The target was the non-heme iron oxygenase ferredoxin subunit from Novosphingobium olei.

Target sequence: MAEWLDACGEDDLIAAGCLSVPVEGRLVALFRHDGSYYAMQGICTHGSATLTKGKFENGEVICPLHQGRFCVKTGEATGGPVWDDLKTYQVRAENGRILVQLG

Starting minibinder sequence: GLKAEVIVFRGDNVILLDADAVLNDDGTVEADGKTFRLANFEFVESDWLPYHFLVGDAYLPDDDVTYTIEVYIEKN

In silico complex, binder last:
């Protein structure tokens, strides 16, 4: 069973709205949307671009490379040249920290 | 050189993150005390983001390894 891993400060994610951090060597994108937290792979499925360098609005992240869109709640590709969904991770807040479960 | 934020990968693994990297006119990137040689990159100009960026290959002579690199450069 995969363990819960420390990713970032809860206050940092709240302040930023979204951010990416390496967790055990993999880039993880984190989002706060409608009072909930979501976690997924940080790199776009279409090419080597960090998703949180694009825009996050209305529950969607827009990749900076070719503007592919993904739903942050589900990781589902919702528009643009992307068609593969993002890998998502379990996420929770505990004691002021955001924790993720990669596997 | 231009101040840059870089992320260097080998496969799915993040090798290096440096928010105070330098992109030089000669096609090199100085990050975390290392000098990478850029190759096979796509330059992406953006009218909707506060920066432009490069994505491509980055050869590190010290390791004799070609990594994947993202280089983000703020607009001024």
């Amino acid at each position: 069973m995969a363990e819960w891993l420390d990713a970032c400060g809860e206050d940092d994610l709240i302040a930023a709205g979204c951010l990416s951090v390496p967790v055990e060597g993999r880039l993880v994108a984190l989002f706060r949307h409608d009072g909930s937290y979501y976690a997924m792979q940080g790199i776009c499925t279409h090419g080597s671009a960090t998703l949180t360098k694009g825009k996050f609005e209305n529950g969607e992240v827009i990749c900076p490379l070719h503007q592919g869109r993904f739903c942050v709640k589900t990781g589902e590709a919702t528009g643009g040249p992307v068609w593969d969904d993002l890998k998502t991770y379990q996420v929770r807040a505990e004691n002021g920290r955001i924790l993720v479960q990669l596997g | 050189g231009l101040k840059a934020e870089v992320i260097v990968f080998r496969g799915d693994n993040v090798i290096l993150l440096d928010a105070d990297a330098v992109l030089n006119d000669d096609g090199t990137v100085e990050a975390d005390g290392k000098t990478f040689r850029l190759a096979n990159f796509e330059f992406v100009e953006s009218d909707w983001l506060p920066y432009h960026f490069l994505v491509g290959d980055a050869y590190l002579p010290d390791d004799d390894v070609t990594y994947t690199i993202e280089v983000y450069i703020e607009k001024n």

All structures and binding changes described here were predicted by a computational model, not measured.

The first step changed the binder's Asn13 to Asp. The asparagine sat in strand 2, where it only grazed the target's Gly25 and Arg26. By the model, the design was about as likely to bind as before. Asp13 brushed the target's Gly25 and formed no salt bridge with Arg26, so the new charge apparently found no partner. The starting design remained the parent sequence, the best so far and the base for the next edit.

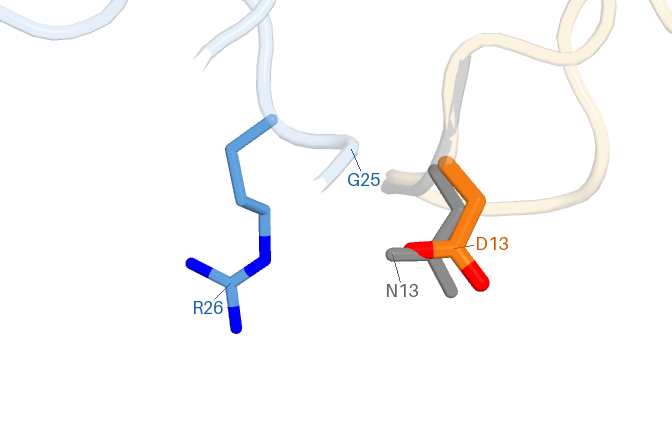
Asn13 to Asp near the target's Gly25 and Arg26, with the old side chain in gray, the new one in orange and target residues in blue. Each close-up shows one of several predicted models, with close polar atoms joined by dashes; only those that persist from model to model count as bonds in the text.

Next came Glu70 to Gln, in strand 8. The glutamate lay against the target loop of Ser48, Ala49 and Thr50, hydrogen bonding to the backbone of Ala49 and Thr50 and to the Thr50 side chain. This edit was predicted to stabilize the complex and entered the parent sequence. Gln70 kept the bonds to Thr50 and bonded to the backbone of Ser48 in place of Ala49, while the binder's Trp48 lost contact with the target's Gly54. A carboxylate can only accept hydrogen bonds, whereas an amide can also donate them, which probably suited a loop presenting both donors and acceptors.

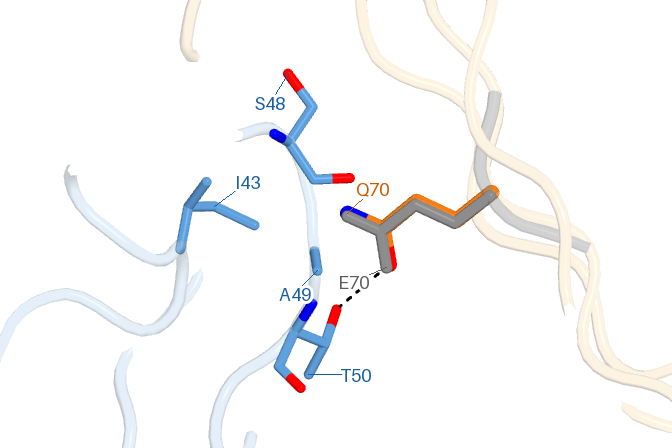
Glu70 to Gln, with the target's Ile43, Ser48, Ala49 and Thr50.

Val22 to Ile altered a strand 3 residue that had no lasting contact with the target. The predicted stability of the complex hardly moved, and valine stayed. Isoleucine made no lasting contact either, so its extra carbon presumably had nothing to offer the interface.

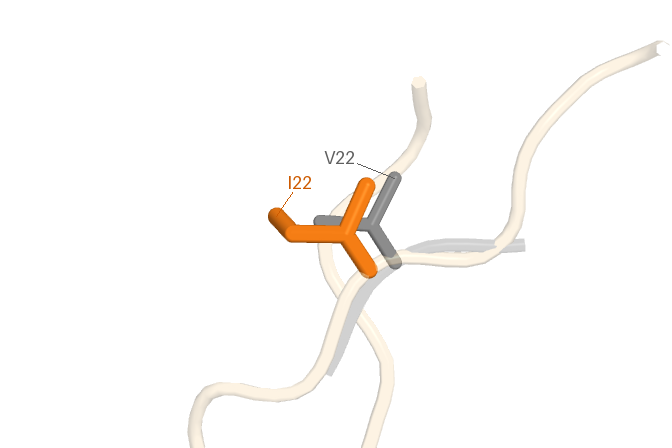
Val22 to Ile, with no target residue near enough to be drawn.

In strand 7, where the binder's Phe53 rested on the target's Pro64 and Leu65, the edit was Phe53 to Leu. The model found this design more likely to bind, and it became the parent sequence. Leu53 held the same partners, and the binder's Trp48 regained its contact with the target's Gly54. A smaller, branched side chain may have fitted this nonpolar patch more comfortably than a rigid ring, though the contacts alone did not establish that.

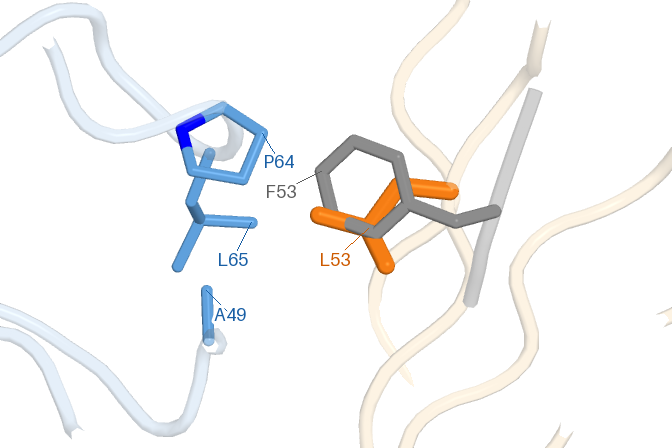
Phe53 to Leu, beside the target's Ala49, Pro64 and Leu65.

The following step changed Glu42 to Tyr, replacing a strand 6 residue that hydrogen bonded to the target's His66. It was predicted to destabilize the complex greatly and was discarded. Tyr42 leaned on the target's Leu65, and the bond to histidine was gone. The added nonpolar contact seemed a poor exchange for a well-placed polar one.

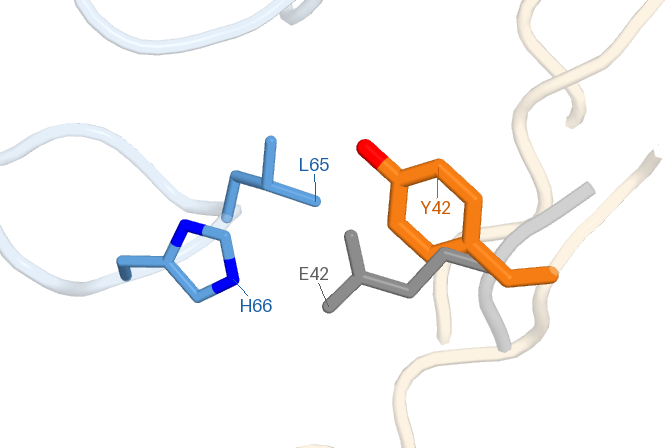
Glu42 to Tyr, with the target's Leu65 and His66.

Leu17 to Val shortened a strand 2 side chain that touched the target's Pro22. Binding was about equally likely, by the model, and the parent sequence kept leucine. Val17 had no persistent contact with the target, which suggested that leucine's contact with the proline contributed little.

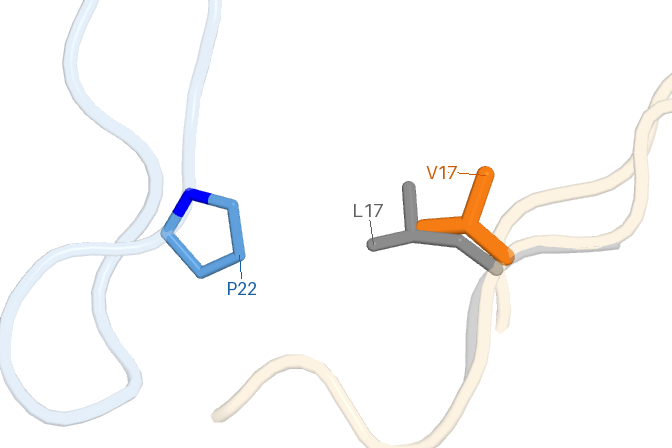
Leu17 to Val, near the target's Pro22.

The binder's Leu49, in a loop, nestled against the target's Gly54, Lys55 and Pro64. Changing Leu49 to Tyr made the design far less likely to bind, by the model, so leucine was retained. Tyrosine still met Gly54 and Pro64 and added a hydrogen bond to the backbone of the target's Cys63, but it no longer touched Lys55. Its binder neighbor Trp48 also lost its contact with Gly54 and its backbone hydrogen bond to Lys55, amid mixed changes farther away. The larger ring probably disturbed the seating of the whole loop, at a cost that the new bond could not repay.

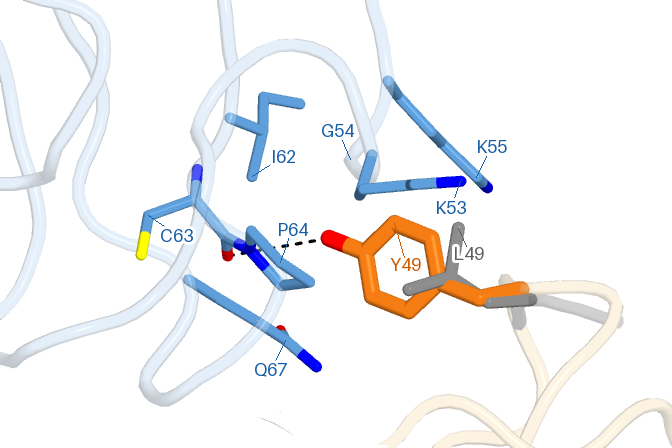
Leu49 to Tyr, among target residues including Gly54, Lys55, Cys63 and Pro64.

Phe9 to His, in strand 1, replaced a ring that lay on the target's Leu27 and Ile43. The edit was predicted neither to stabilize nor to destabilize the complex appreciably, and it was not adopted. His9 kept only Ile43. Elsewhere, the binder's Ile7 and Val55 gained contacts with the target's Thr50 and Ser48, respectively, while the binder's Val14 left the target's Pro22 and Gln70 lost its bond to the Ser48 backbone. These gains and losses may have roughly canceled.

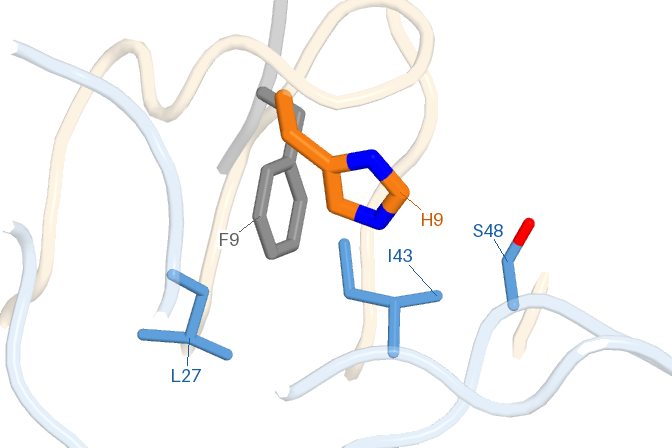
Phe9 to His, with the target's Leu27, Ile43 and Ser48.

Another step took Tyr51 to Asp in strand 7, where the tyrosine lay alongside the target's Lys53. By the model, the result was less likely to bind, and the parent sequence stood. Asp51 did form a salt bridge with Lys53, and the binder's Val55 picked up the target's Ser48. Lysine, however, has a long nonpolar stem as well as a charged tip. Covering that stem with a ring was plausibly worth more than a charge pair that had to compete with water.

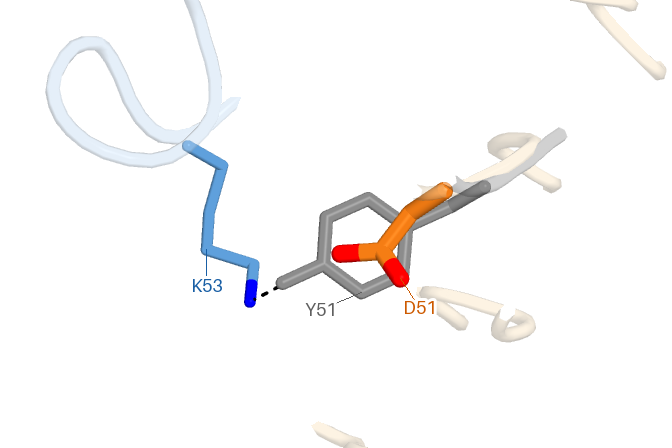
Tyr51 to Asp, next to the target's Lys53.

Val14 to Arg was tried in strand 2. The valine contacted the target's Pro22 and Leu27, and its backbone hydrogen bonded to that of the target's Gly25. A large destabilization of the complex was predicted, and the edit was dropped. Arg14 preserved the backbone bond and the Pro22 contact but lost Leu27. Nearby, the binder's Leu17 came away from Pro22 as its Asn13 settled against Gly25. A long, charged side chain was probably a poor match for a nonpolar patch that compact valine could cover.

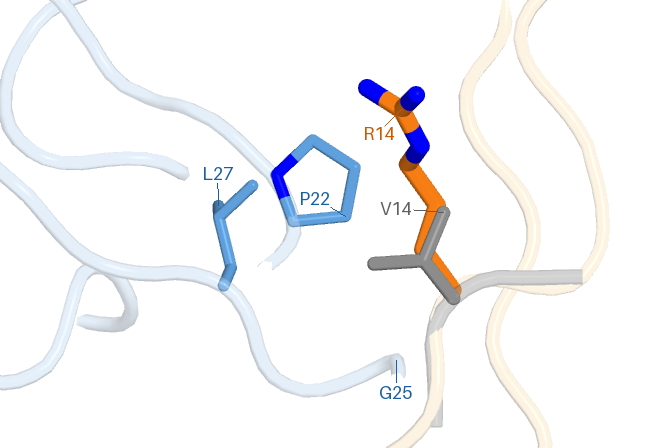
Val14 to Arg, with the target's Pro22, Gly25 and Leu27.

In strand 8, the binder's Tyr72 hydrogen bonded to the backbone of the target's Thr50 and pressed against its Lys53. With the edit Tyr72 to Arg, the design became much less likely to bind, by the model, and tyrosine stayed. The arginine could not be placed reliably, so there were no new contacts to interpret. Removing the ring and bringing a positive charge near Lys53 could both have hurt, but this remained conjecture.

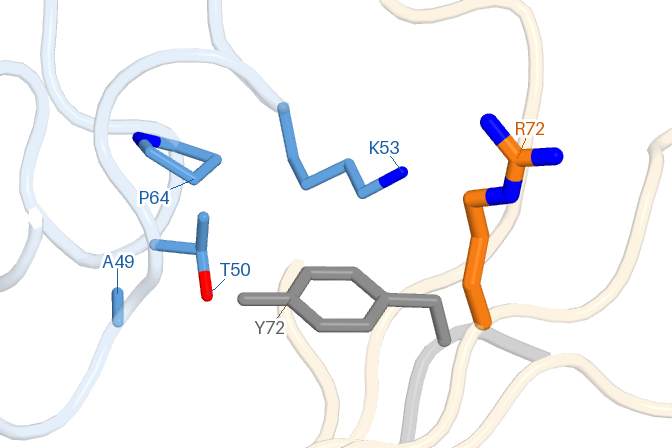
Tyr72 to Arg, with the target's Ala49, Thr50, Lys53 and Pro64.

Gln70 to Ile returned to the binder residue that touched the target's Ser48 and Ala49 and hydrogen bonded to Ser48 and Thr50. The edit was predicted to destabilize the complex severely and was not kept. Ile70 still touched Ser48 and Ala49, but a hydrocarbon side chain could make none of glutamine's hydrogen bonds. Other contacts shifted in both directions, including loss of the backbone bond from the binder's Trp48 to the target's Lys55. Leaving the loop's polar groups without a partner was the likely main cost.

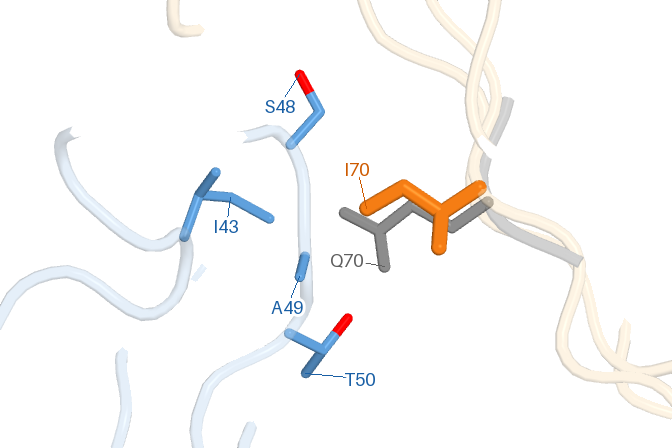
Gln70 to Ile, beside the target's Ile43, Ser48, Ala49 and Thr50.

Gln70 to Val then put a smaller side chain in place of the same glutamine, with its bonds to the target's Ser48 and Thr50. The model again judged binding far less likely, and glutamine remained. Val70 reached only Ser48. The binder's Ile7 and Tyr72 made new contacts with Thr50, including a hydrogen bond from the tyrosine, while its Phe9 lost the target's Leu27. Together, the isoleucine and valine results suggested that nonpolar contact could not replace hydrogen bonding from this position.

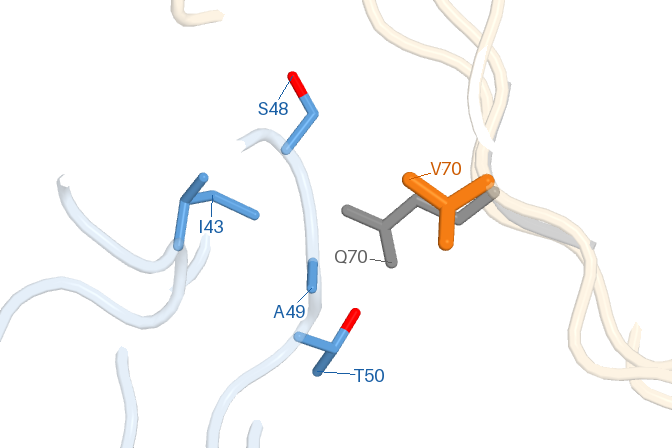
Gln70 to Val, beside the target's Ile43, Ser48, Ala49 and Thr50.

Val55 to Ala trimmed a strand 7 residue that, in the parent sequence, rested on the target's Leu65. The complex was predicted to be about as stable as before, and the edit was not carried forward. Ala55 merely skimmed the target's Ser48, so valine's contact with Leu65 appeared to be dispensable.

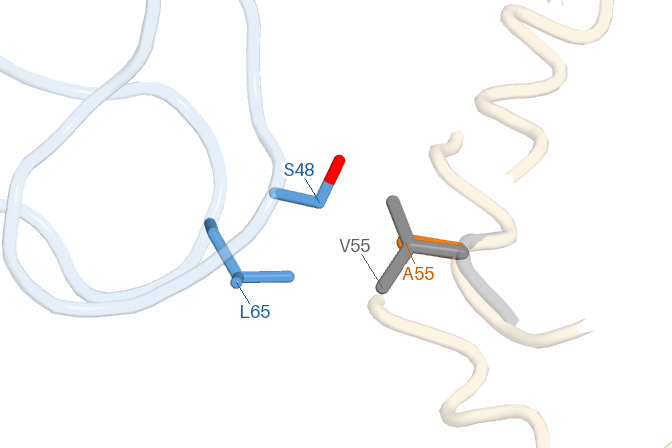
Val55 to Ala, with the target's Ser48 and Leu65.

Val55 to Met lengthened that same side chain next to the target's Leu65. This design was far less likely to bind, by the model, and the parent sequence was unchanged. Met55 spread across the target's Ser48, Ala49 and Leu65, and the binder's Ile7 and Val44 also gained contacts. However, the binder's Glu42 lost its bond to the target's His66, Leu53 left the target's Pro64, and Gln70 no longer sat snugly on Ser48. Since alanine had been tolerated, the likeliest reading was that methionine's bulk pushed more valuable neighbors out of place.

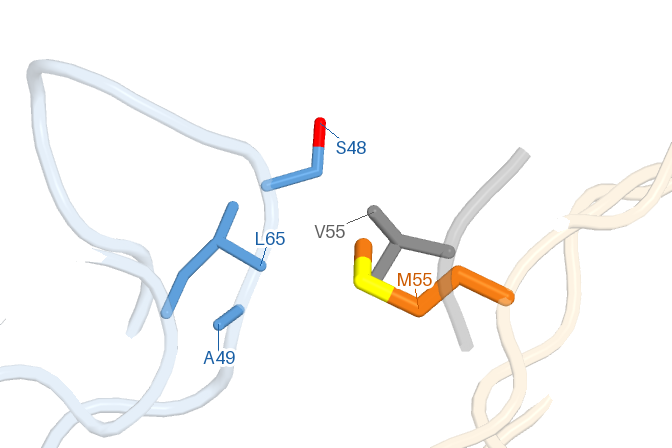
Val55 to Met, with the target's Ser48, Ala49 and Leu65.

Back in strand 2, Asn13 to Gln extended a residue that made only glancing contact with the target's Glu24, Gly25 and Arg26. No clear change in stability was predicted, and asparagine was kept. Gln13 lay more firmly on Gly25, and the binder's Val55 met the target's Ser48, but these additions were apparently too minor to matter.

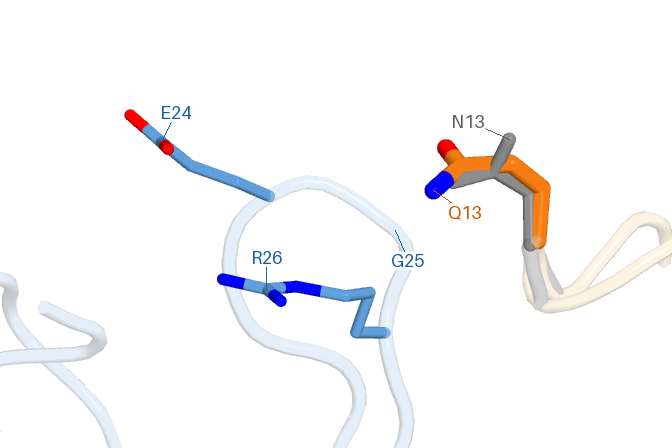
Asn13 to Gln, near the target's Glu24, Gly25 and Arg26.

Asn13 to Glu placed an acid at the same position, again replacing the light contact with the target's Glu24, Gly25 and Arg26. By the model, the design was about as likely to bind as the parent sequence, which was retained. Glu13 only brushed Gly25. The similar results with aspartate, glutamine and glutamate pointed to a rim position with little preference among these polar side chains.

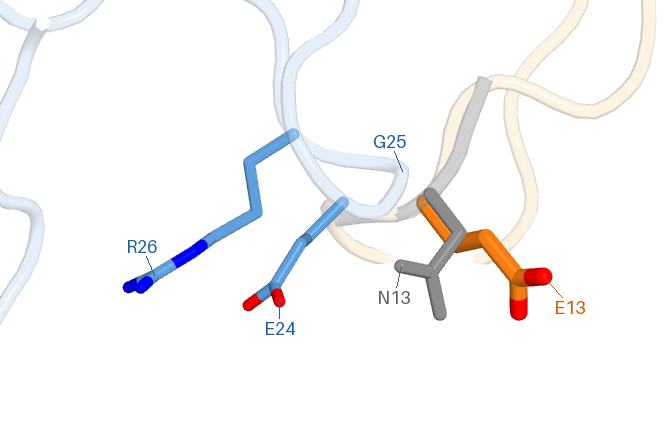
Asn13 to Glu, near the target's Glu24, Gly25 and Arg26.

In strand 1, Ile7 to Met replaced a residue that scarcely reached the target's Thr50 in the parent sequence. The edit was predicted to stabilize the complex and was carried forward. Met7 lay against both Thr50 and Lys53 of the target, with no contacts lost elsewhere. Its longer, unbranched chain probably spanned a gap that isoleucine left open. Unlike at binder position 55, there seemed to be room here for methionine.

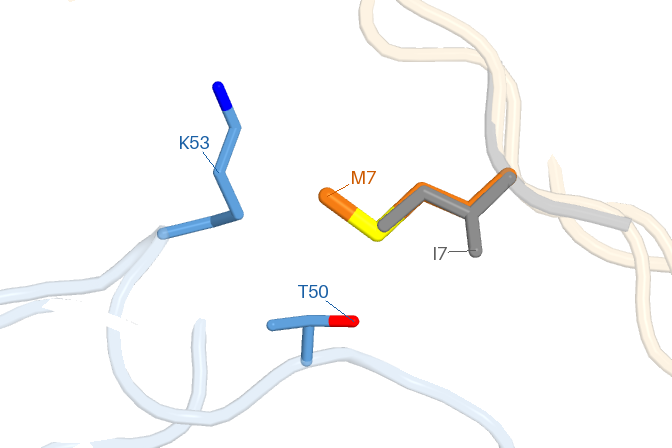
Ile7 to Met, with the target's Thr50 and Lys53.

The best design overall combined Glu70 to Gln, Phe53 to Leu and Ile7 to Met. By the model, it was far more likely to bind than the starting design, and its interface was predicted with confidence.

Final sequence: GLKAEVMVFRGDNVILLDADAVLNDDGTVEADGKTFRLANFEFVESDWLPYHLLVGDAYLPDDDVTYTIQVYIEKN

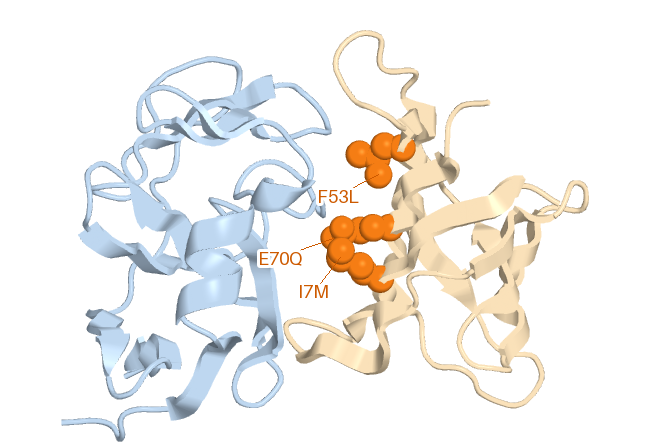
The whole final complex, with the target in pale blue, the binder in pale orange and the side chains of Met7, Leu53 and Gln70 as orange spheres.

Against this target, the predictions favored a binder that offered hydrogen bonds to the loop from Ser48 to Thr50 and well-fitted nonpolar side chains around it. Binder position 70 did best with an amide able to donate and accept, supported by Tyr72 at the Thr50 backbone. The target's Lys53 was best served by contact with the binder's flexible Met7 and aromatic Tyr51 and Tyr72, alongside a salt bridge from Glu5. Around the target's Pro64 and Leu65, the model preferred leucine to the aromatic residues tried at binder positions 49 and 53, and it favored keeping Glu42 as a partner for the target's His66. Compact, nonpolar Val14 suited the target's Pro22 and Leu27. In the final complex, the binder's Trp48 also lay across the target's Gly54, Lys55, Ile62, Pro64 and Gln67, and its Asp12 formed a salt bridge with the target's Arg26, although no edit tested either.

The predictions argued against nonpolar replacements at binder position 70, arginine at 14 or 72, tyrosine at 42 or 49, aspartate at 51 and a long side chain at 55. They were largely indifferent to the edits tried at 9, 13, 17 and 22. Above all, they favored edits that improved the local fit while sparing neighboring hydrogen bonds, since a new contact was often worth less than the ones it displaced.